# Edits to a nanobody modelled against a Thiolapillus ATP cone protein

The starting design was a 121-residue nanobody (VHH) that sat against a largely helical surface of its target, an ATP cone domain-containing protein from Thiolapillus sp. Every structure and binding outcome described here was predicted by computation, and none was measured.

Target sequence: MKTIKRNGQVVEFDATKIEDAVKNCILDAEGLKAPGTTVDAANNSRIHEIARRITTLVVDTLKRRDRENVHIEDIQDQVELALMREGHHQYARA

Starting nanobody: QVQLVESGGGSVQAGGSLRLSCAASGVTESLTLMGWFRQAPGKQREFVAAIRRSSGSTYYADSVKGRFTITRDNAKNTMYLQMDSLKPEDTAVYYCNALAFKGMKLLGNYWGQGTQVTVSS

Here is the predicted structure of the unmutated complex.
């Protein structure tokens, strides 16, 4: 399975980039990326667990489509949906 | 700032139908995904359905697929949940939820107050 970027470039599918993007989304939503902010061990472990779970859901959903190539926008759509379904309690603070 | 106002809840016999509405107001142009959740007494809140504002793509929990239909009216900033073939298991408080994303950055997460749906056997 390959990824089609917005510029049309085709690259290898990389689930670690999805996981990193999800971690960053959670950190941004919880205000943990501000300068001078430290993420404690309990929050760090929770964020990794949520990001791993969301990444697995996204990857499994994309693989079930049985397509050779996946557009980056489709990956982003699935991440957003998974964040809604799995992370709703984490993002209620805004 | 976005406000969500739910309507259409009530009581119905098993096999019946209800239609929920969720009207959004405020800075609504940033909303990307809208959906419904439900919470039965003593249960965790669970996902029911979602609709993507731009594409109209729909997503359903397995327990409601084929019985519930989510739709939208972007001109009115309103989404609807048509609930057919209702079962006692569908009894819950139903919550409207709307998310604002820019790329994968979550800018806002908004909830309604909830509306009770009761299905009698």
């Amino acid at each position: 399975m390959k990824t089609i970027k917005r510029n049309g470039q085709v690259v290898e599918f990389d689930a670690t980039k999805i996981e990193d993007a999800v971690k960053n989304c959670i950190l941004d939503a919880e205000g943990l990326k501000a300068p001078g902010t430290t993420v404690d061990a309990a929050n760090n472990s929770r964020i990794h667990e949520i990001a791993r779970r969301i990444t697995t859901l996204v990857v499994d959903t994309l693989k079930r489509r049985d397509r050779e190539n996946v557009h980056i926008e489709d990956i982003q759509d699935q991440v957003e949906l998974a964040l809604m379904r799995e992370g709703h309690h984490q993002y209620a603070r805004a | 700032q976005v406000q969500l106002v739910e309507s259409g809840g009530g009581s119905v016999q098993a096999g019946g139908s209800l239609r929920l509405s969720c009207a959004a107001s405020g800075v609504t142009e940033s909303l990307t995904l809208m959906g419904w959740f439900r919470q039965a007494p003593g249960k965790q809140r669970e996902f029911v359905a979602a609709i993507r504002r731009s594409s109209g793509s729909t997503y359903y929990a397995d327990s409601v697929k084929g019985r519930f239909t989510i739709t939208r009216d972007n001109a009115k900033n309103t989404m609807y949940l048509q609930m057919d073939s209702l079962k006692p298991e569908d009894t819950a408080v139903y919550y409207c939820n709307a998310l604002a994303f820019k790329g994968m950055k979550l800018l806002g997460n908004y909830w309604g107050q909830g509306t009770q749906v009761t299905v009698s056997s």

Residues are numbered sequentially along each chain, not by an antibody scheme. In the starting model, Arg52 in the binder's CDR2 formed salt bridges with target Asp77 and Glu80, while Tyr59 lay against target Leu81. Leu33 of CDR1, framework Phe37 and Leu99 of CDR3 gathered around target Met84, and framework Phe47 rested on target Arg85. Further along CDR3, Phe101 met target Glu80 and Leu83, Met104 reached target Ala21, Gln76 and Val79, and Leu106 touched target Ala29.

Each variant was made from, and compared with, the best design up to that point, called the parent sequence.

## N109I

The CDR3 edit N109I gave higher predicted affinity. Asn109 had only grazed target His88 and Ala92, whereas isoleucine packed against target Ala29 and Tyr91, whose methyl group and ring probably suited a nonpolar neighbour. Elsewhere, binder Thr32 and Gln44 gained hydrogen bonds to target Glu80 and His89, respectively, so the benefit may not have been wholly local. The edit was carried forward.

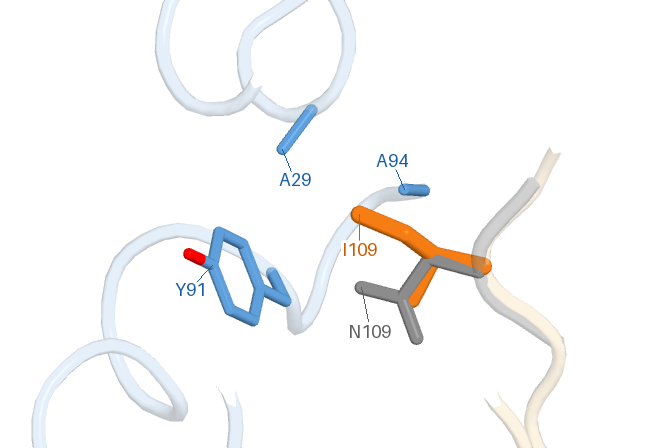
N109I near target Ala29, Tyr91 and Ala94, with the old binder laid onto the new pose, the old side chain gray, the new one orange and target residues blue. Dashes in these pictures mark polar contacts in a single prediction; some don't hold up in repeat predictions, and the text doesn't count them.

## R52D

With R52D in CDR2, predicted affinity was much lower. Arg52 had paired with target Asp77 and Glu80 and hydrogen-bonded to the Asp77 backbone. The variant could not be placed reliably, but an aspartate facing these carboxylates would be expected to turn attraction into repulsion. Arg52 was retained.

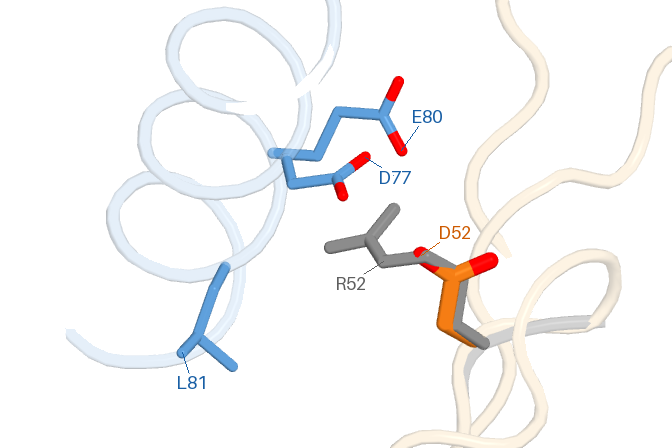
R52D laid onto the earlier design's pose, beside target Asp77, Glu80 and Leu81.

## M104F

Predicted affinity was higher after M104F in CDR3. Methionine had contacted target Ala21, Ile75 and Gln76; phenylalanine kept these partners and also reached target Ile72 and Val79. The broad, rigid ring appeared to fill this mostly hydrophobic pocket more completely. Although binder Gln44 lost its contacts with target His89, M104F joined N109I in the parent sequence.

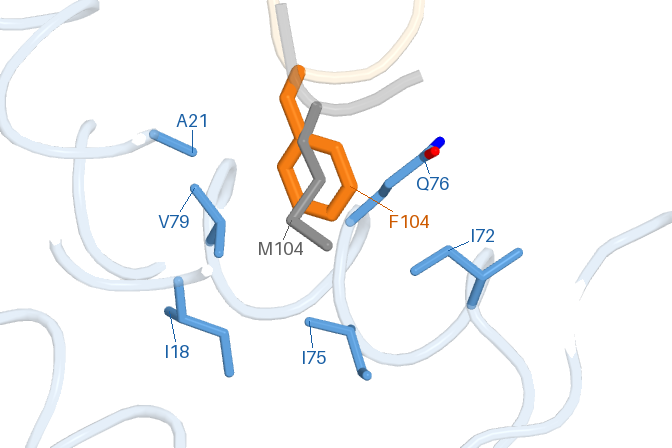
M104F among target Ile18, Ala21, Ile72, Ile75, Gln76 and Val79.

## Y59W

Y59W in CDR2 left predicted affinity about the same. Tryptophan lay on target Leu81, as tyrosine had, and extended to target Asp77. Other contacts shifted in both directions, including the loss of binder Arg52's hydrogen bond to the Asp77 backbone, so gains and losses may have cancelled. The edit was not kept.

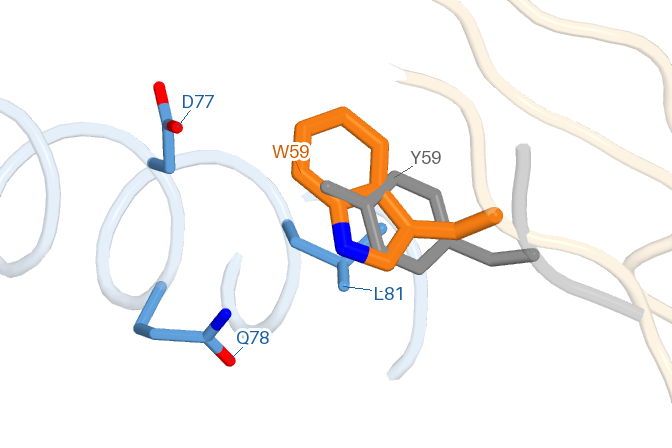
Y59W with target Asp77, Gln78 and Leu81.

## G103N and F104M

Together, the CDR3 edits G103N and F104M made little difference to predicted affinity. Gly103 had made only marginal contact, while asparagine hydrogen-bonded to target Arg6. The return to Met104 gave up target Ile72. Since methionine had earlier fared worse than phenylalanine, Asn103 may have compensated, although it was not tested alone. The parent sequence stayed as it was.

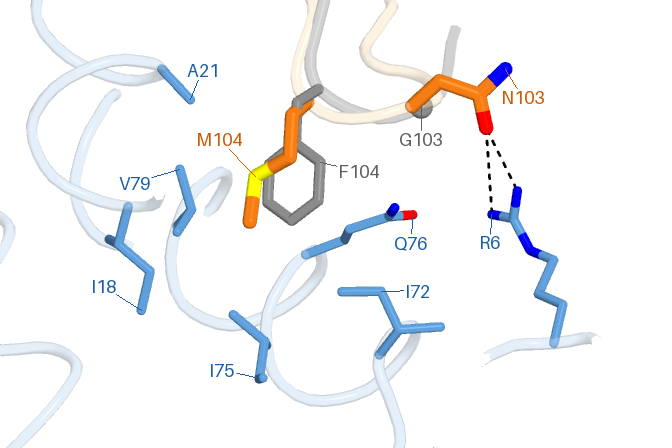
G103N and F104M with target Arg6, Ala21, Ile72, Ile75, Gln76 and Val79.

## T32P and R52K

The variant combining T32P in CDR1 with R52K in CDR2 had much lower predicted affinity. Proline removed the hydrogen bond from Thr32 to target Glu80 and may also have constrained the loop. Lysine preserved the salt bridges to target Asp77 and Glu80, but not the hydrogen bond to the Asp77 backbone. This comparison alone could not divide the loss between the edits, and neither was adopted.

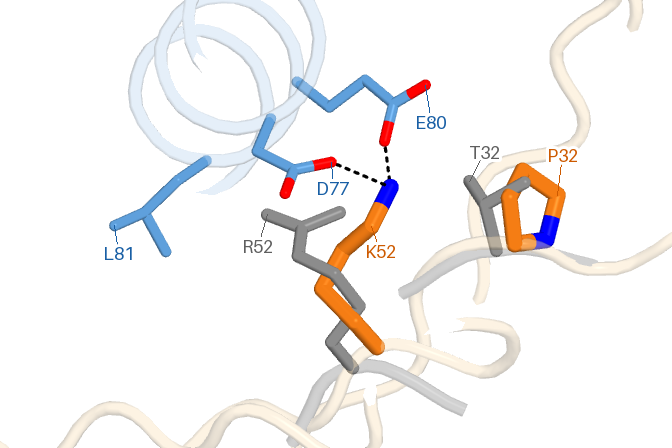
T32P and R52K near target Asp77, Glu80 and Leu81.

## F101A and G103E

Pairing F101A with G103E in CDR3 sharply lowered predicted affinity. The Phe101 ring had spanned target Cys25, Glu80 and Leu83, of which alanine reached only Glu80. Glu103 brushed target Arg6 and Gln76 without forming a salt bridge. Lost hydrophobic packing was a plausible cause, though the edits were not separated. Both were discarded.

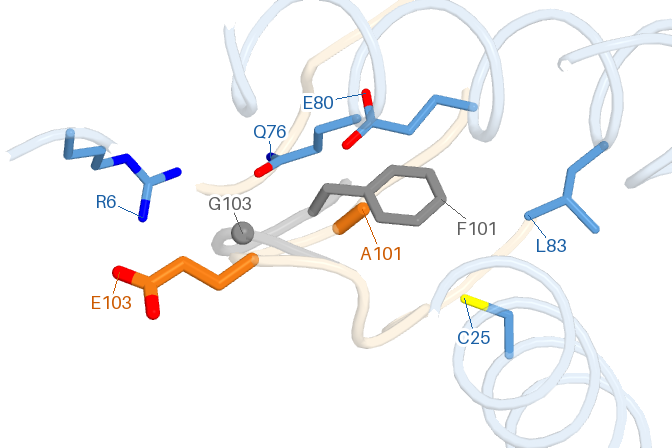
F101A and G103E with target Arg6, Cys25, Gln76, Glu80 and Leu83.

## R52Y

R52Y resulted in far lower predicted affinity. Like arginine, tyrosine leaned on target Asp77 and hydrogen-bonded to its backbone, but the neutral ring could not form salt bridges with target Asp77 and Glu80. This suggested that the acidic patch called for a positive charge, and that packing and hydrogen bonding were not enough. The parent sequence kept Arg52.

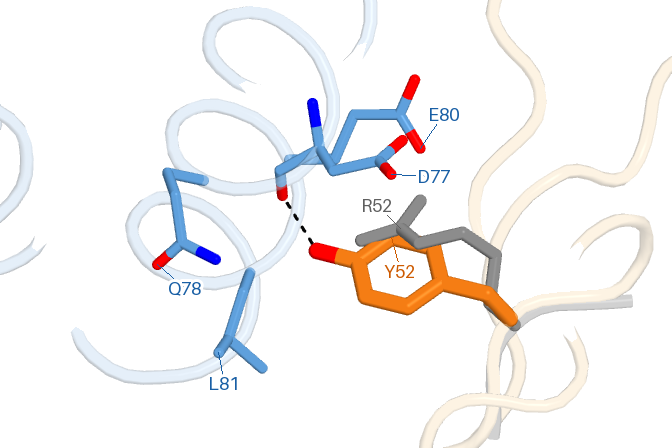
R52Y beside target Asp77, Gln78, Glu80 and Leu81.

## M34L

Predicted affinity was essentially unchanged by M34L in CDR1. Both side chains made only glancing contact with target Met84, so this conservative hydrophobic exchange probably had little to act on at the interface. It was not carried forward.

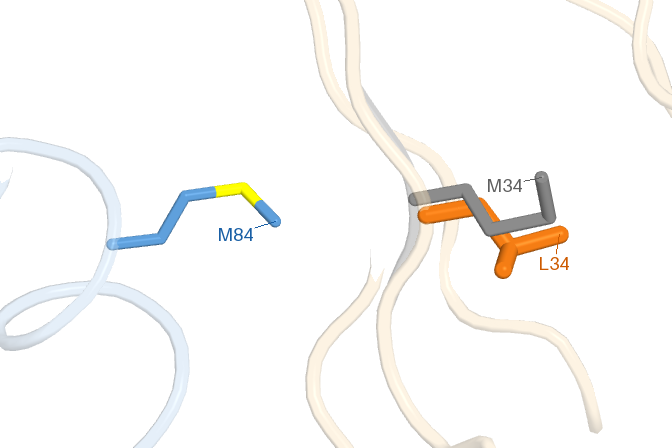
M34L near target Met84.

## G35R and L99I

Much lower predicted affinity followed G35R in CDR1 combined with L99I in CDR3. Leu99 had rested against target Met84, with Gly35 just within its reach. No dependable pose emerged for the variant. A long, charged arginine might have crowded the space left by glycine, but the altered branching at binder position 99 could also have mattered. The pair was dropped.

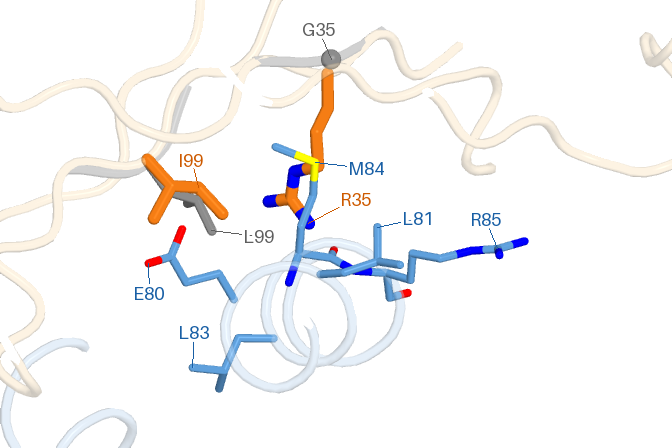
G35R and L99I laid onto the earlier design's pose, with target Glu80, Leu81, Leu83, Met84 and Arg85.

## L106R

The CDR3 edit L106R lowered predicted affinity greatly. Leucine had covered target Cys25 and Ala29, small nonpolar residues that offered a charged group no obvious partner. The variant's placement was too uncertain to assign contacts, but the cost of burying arginine there was a reasonable explanation. Leu106 stayed.

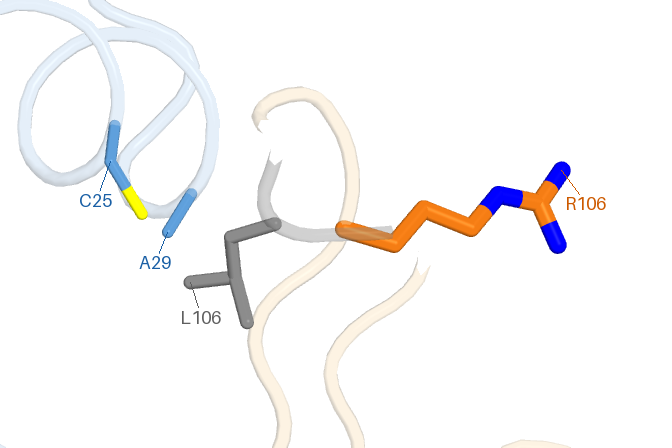
L106R with target Cys25 and Ala29.

## L33P and G35R

When L33P and G35R were combined in CDR1, predicted affinity was far lower. Leu33 had lain across target Glu80, Leu81 and Met84, while Gly35 scarcely met Met84. The new complex could not be modelled with confidence. Both variants containing Arg35 had thus fared badly, but proline could itself have removed packing or distorted the loop. Neither edit was kept.

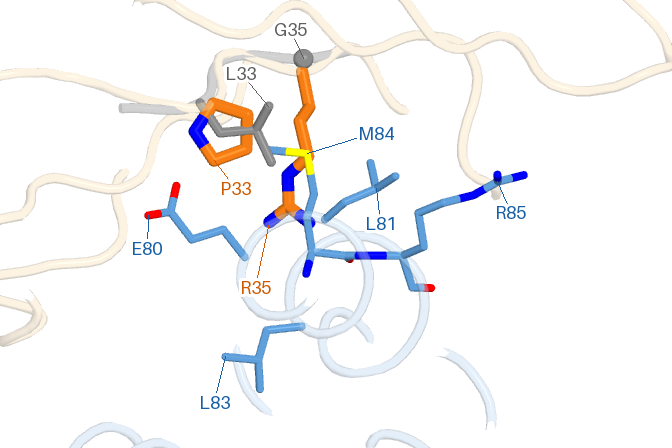
L33P and G35R laid onto the earlier design's pose, near target Glu80, Leu81, Leu83, Met84 and Arg85.

## L106V

L106V gave lower predicted affinity. Valine lost leucine's packing against target Cys25 and Ala29 and only skimmed target Cys25 and Leu83. The neighbouring binder Lys105 also lost a salt bridge to target Asp28, along with a like-charge approach to target Lys33. Position 106 seemed to need reach as well as hydrophobicity, and leucine was retained.

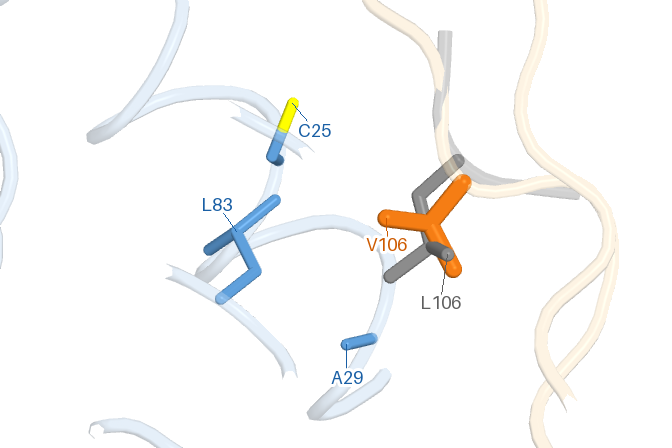
L106V beside target Cys25, Ala29 and Leu83.

## L99F and G103D

The variant with L99F and G103D in CDR3 had higher predicted affinity. Where Leu99 had packed only against target Met84, phenylalanine also covered target Glu80 and Leu83. Asp103 replaced a barely engaged glycine, forming a salt bridge with target Arg6 and a hydrogen bond from its own backbone to target Gln76. Binder Phe101 and Phe104 gained contacts too, while Lys105 lost its salt bridge to target Asp28.

Broader packing and charge pairing could each have helped, and neither edit was tested alone. Both entered the parent sequence alongside N109I and M104F.

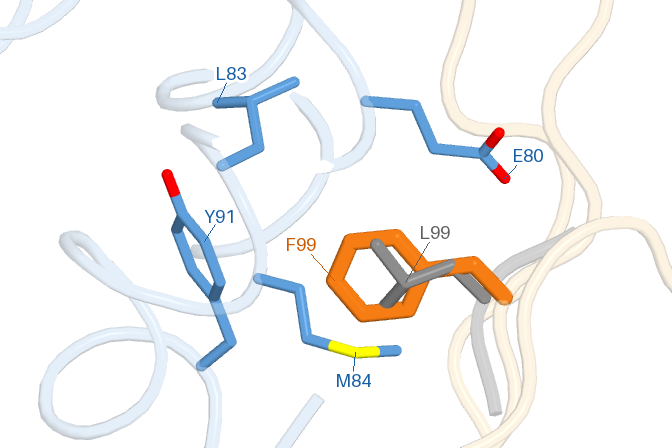
L99F with target Glu80, Leu83, Met84 and Tyr91.

## R52Y and L106E

Predicted affinity was much lower for R52Y together with L106E, and the model gave no trustworthy pose. The edits removed the positive charge facing target Asp77 and Glu80 and introduced a carboxylate where Leu106 had met target Cys25 and Leu83. Because R52Y alone had already been very costly, the share due to Glu106 remained unknown. The variant was set aside.

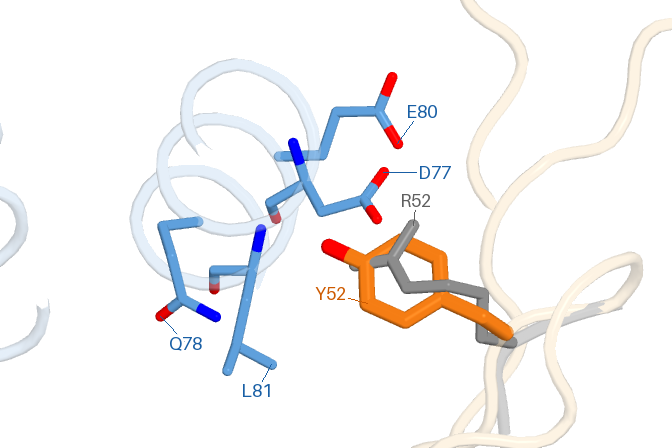
R52Y with target Asp77, Gln78, Glu80 and Leu81.

## Y59H

Y59H produced no appreciable change in predicted affinity. Histidine lay against target Leu81, just as tyrosine and tryptophan had, which suggested that this contact accepted aromatic rings of differing size and polarity. Tyr59 remained in the parent sequence.

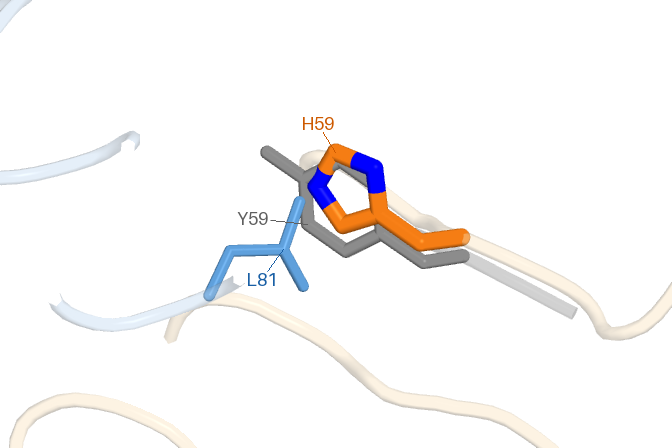
Y59H beside target Leu81.

## F104L

After F104L, predicted affinity was far lower. Leucine still contacted target Ala21, Gln76 and Val79 and kept its backbone hydrogen bond to Gln76, but it fell short of target Ile72 and Ile75. Binder Phe101 also lost target Val79, and framework Trp111 lost target Tyr91 and Ala92. An underfilled pocket may therefore have unsettled the wider interface. The edit was not adopted.

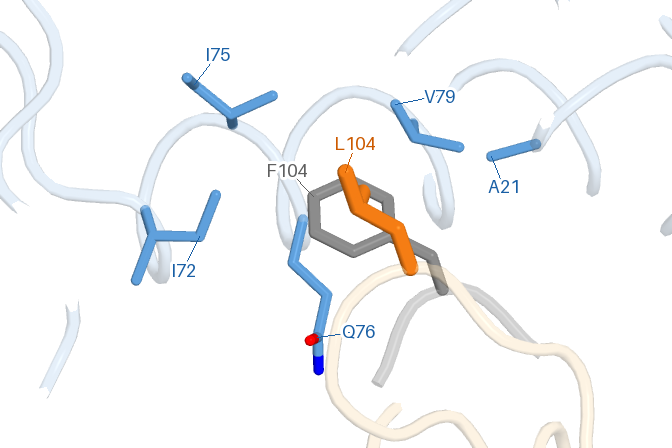
F104L among target Ala21, Ile72, Ile75, Gln76 and Val79.

## R52K

On its own, R52K left predicted affinity about level. Lysine maintained the salt bridges with target Asp77 and Glu80 while losing the hydrogen bond to the Asp77 backbone, which supported charge as the main requirement here. The result also pointed to T32P as the likelier cause of the earlier paired loss, although the parent sequence had since changed. Arg52 was kept.

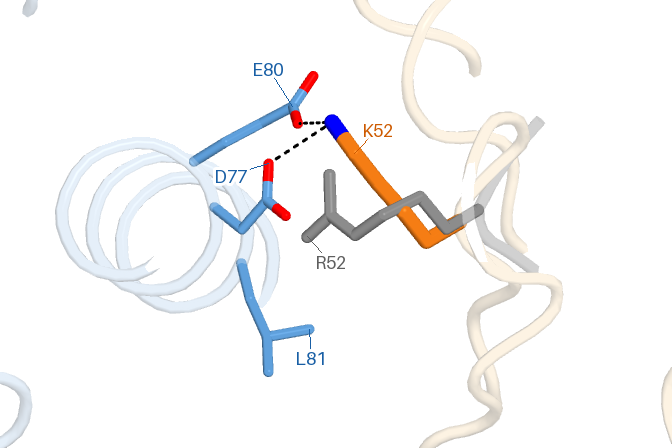
R52K near target Asp77, Glu80 and Leu81.

## F104W

F104W led to lower predicted affinity. Tryptophan reached the same target residues as phenylalanine and preserved the backbone hydrogen bond to target Gln76, though binder Phe101 lost contact with target Val79. The contacts did not clearly explain the decline; the larger ring may have fitted less comfortably. Phe104 was retained.

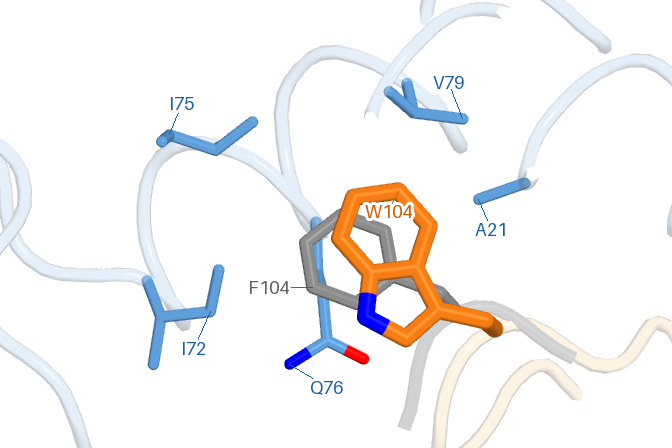
F104W among target Ala21, Ile72, Ile75, Gln76 and Val79.

## The final design: L99F, G103D, M104F and N109I

The best design overall carried these four edits, all in CDR3. Its predicted affinity was much higher than that of the starting design, and its interface was modelled with moderate confidence.

Final nanobody: QVQLVESGGGSVQAGGSLRLSCAASGVTESLTLMGWFRQAPGKQREFVAAIRRSSGSTYYADSVKGRFTITRDNAKNTMYLQMDSLKPEDTAVYYCNAFAFKDFKLLGIYWGQGTQVTVSS

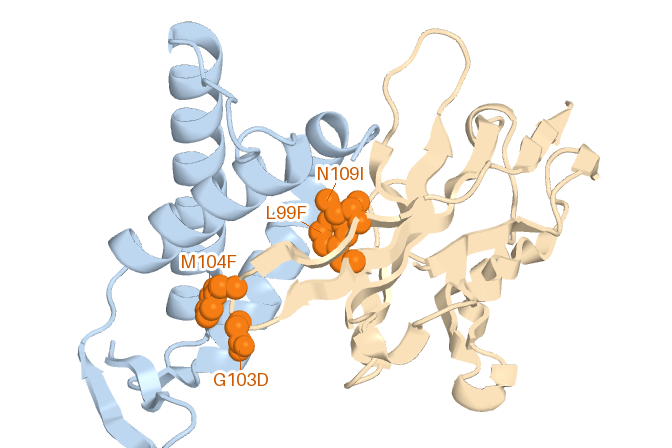
The whole final complex, with the target pale blue, the binder pale orange and the side chains changed by L99F, G103D, M104F and N109I as orange spheres.

## What the predictions favored against this target

The predictions favored a positive side chain at binder position 52, either arginine or lysine, facing target Asp77 and Glu80. They also favored closely fitted hydrophobic residues in CDR3. Phenylalanine at 104 suited the pocket formed by target Ala21, Ile72, Ile75, Gln76 and Val79 better than methionine, leucine or tryptophan. Leucine was preferred at 106, near target Cys25, and isoleucine at 109, against target Tyr91.

Evidence from paired edits was less specific. It supported binder Phe99 over target Leu83 and Met84 together with Asp103 opposite target Arg6, and it argued for preserving binder Thr32, Leu33, Gly35 and Phe101. Binder positions 34 and 59 tolerated the similar residues tried, without benefit.

The predictions weighed against a neutral or acidic residue at binder position 52, a charged or shorter one at 106, and a smaller or bulkier replacement for Phe104. With less certainty, they also disfavored proline at 32 or 33, arginine at 35 and removal of the ring at 101.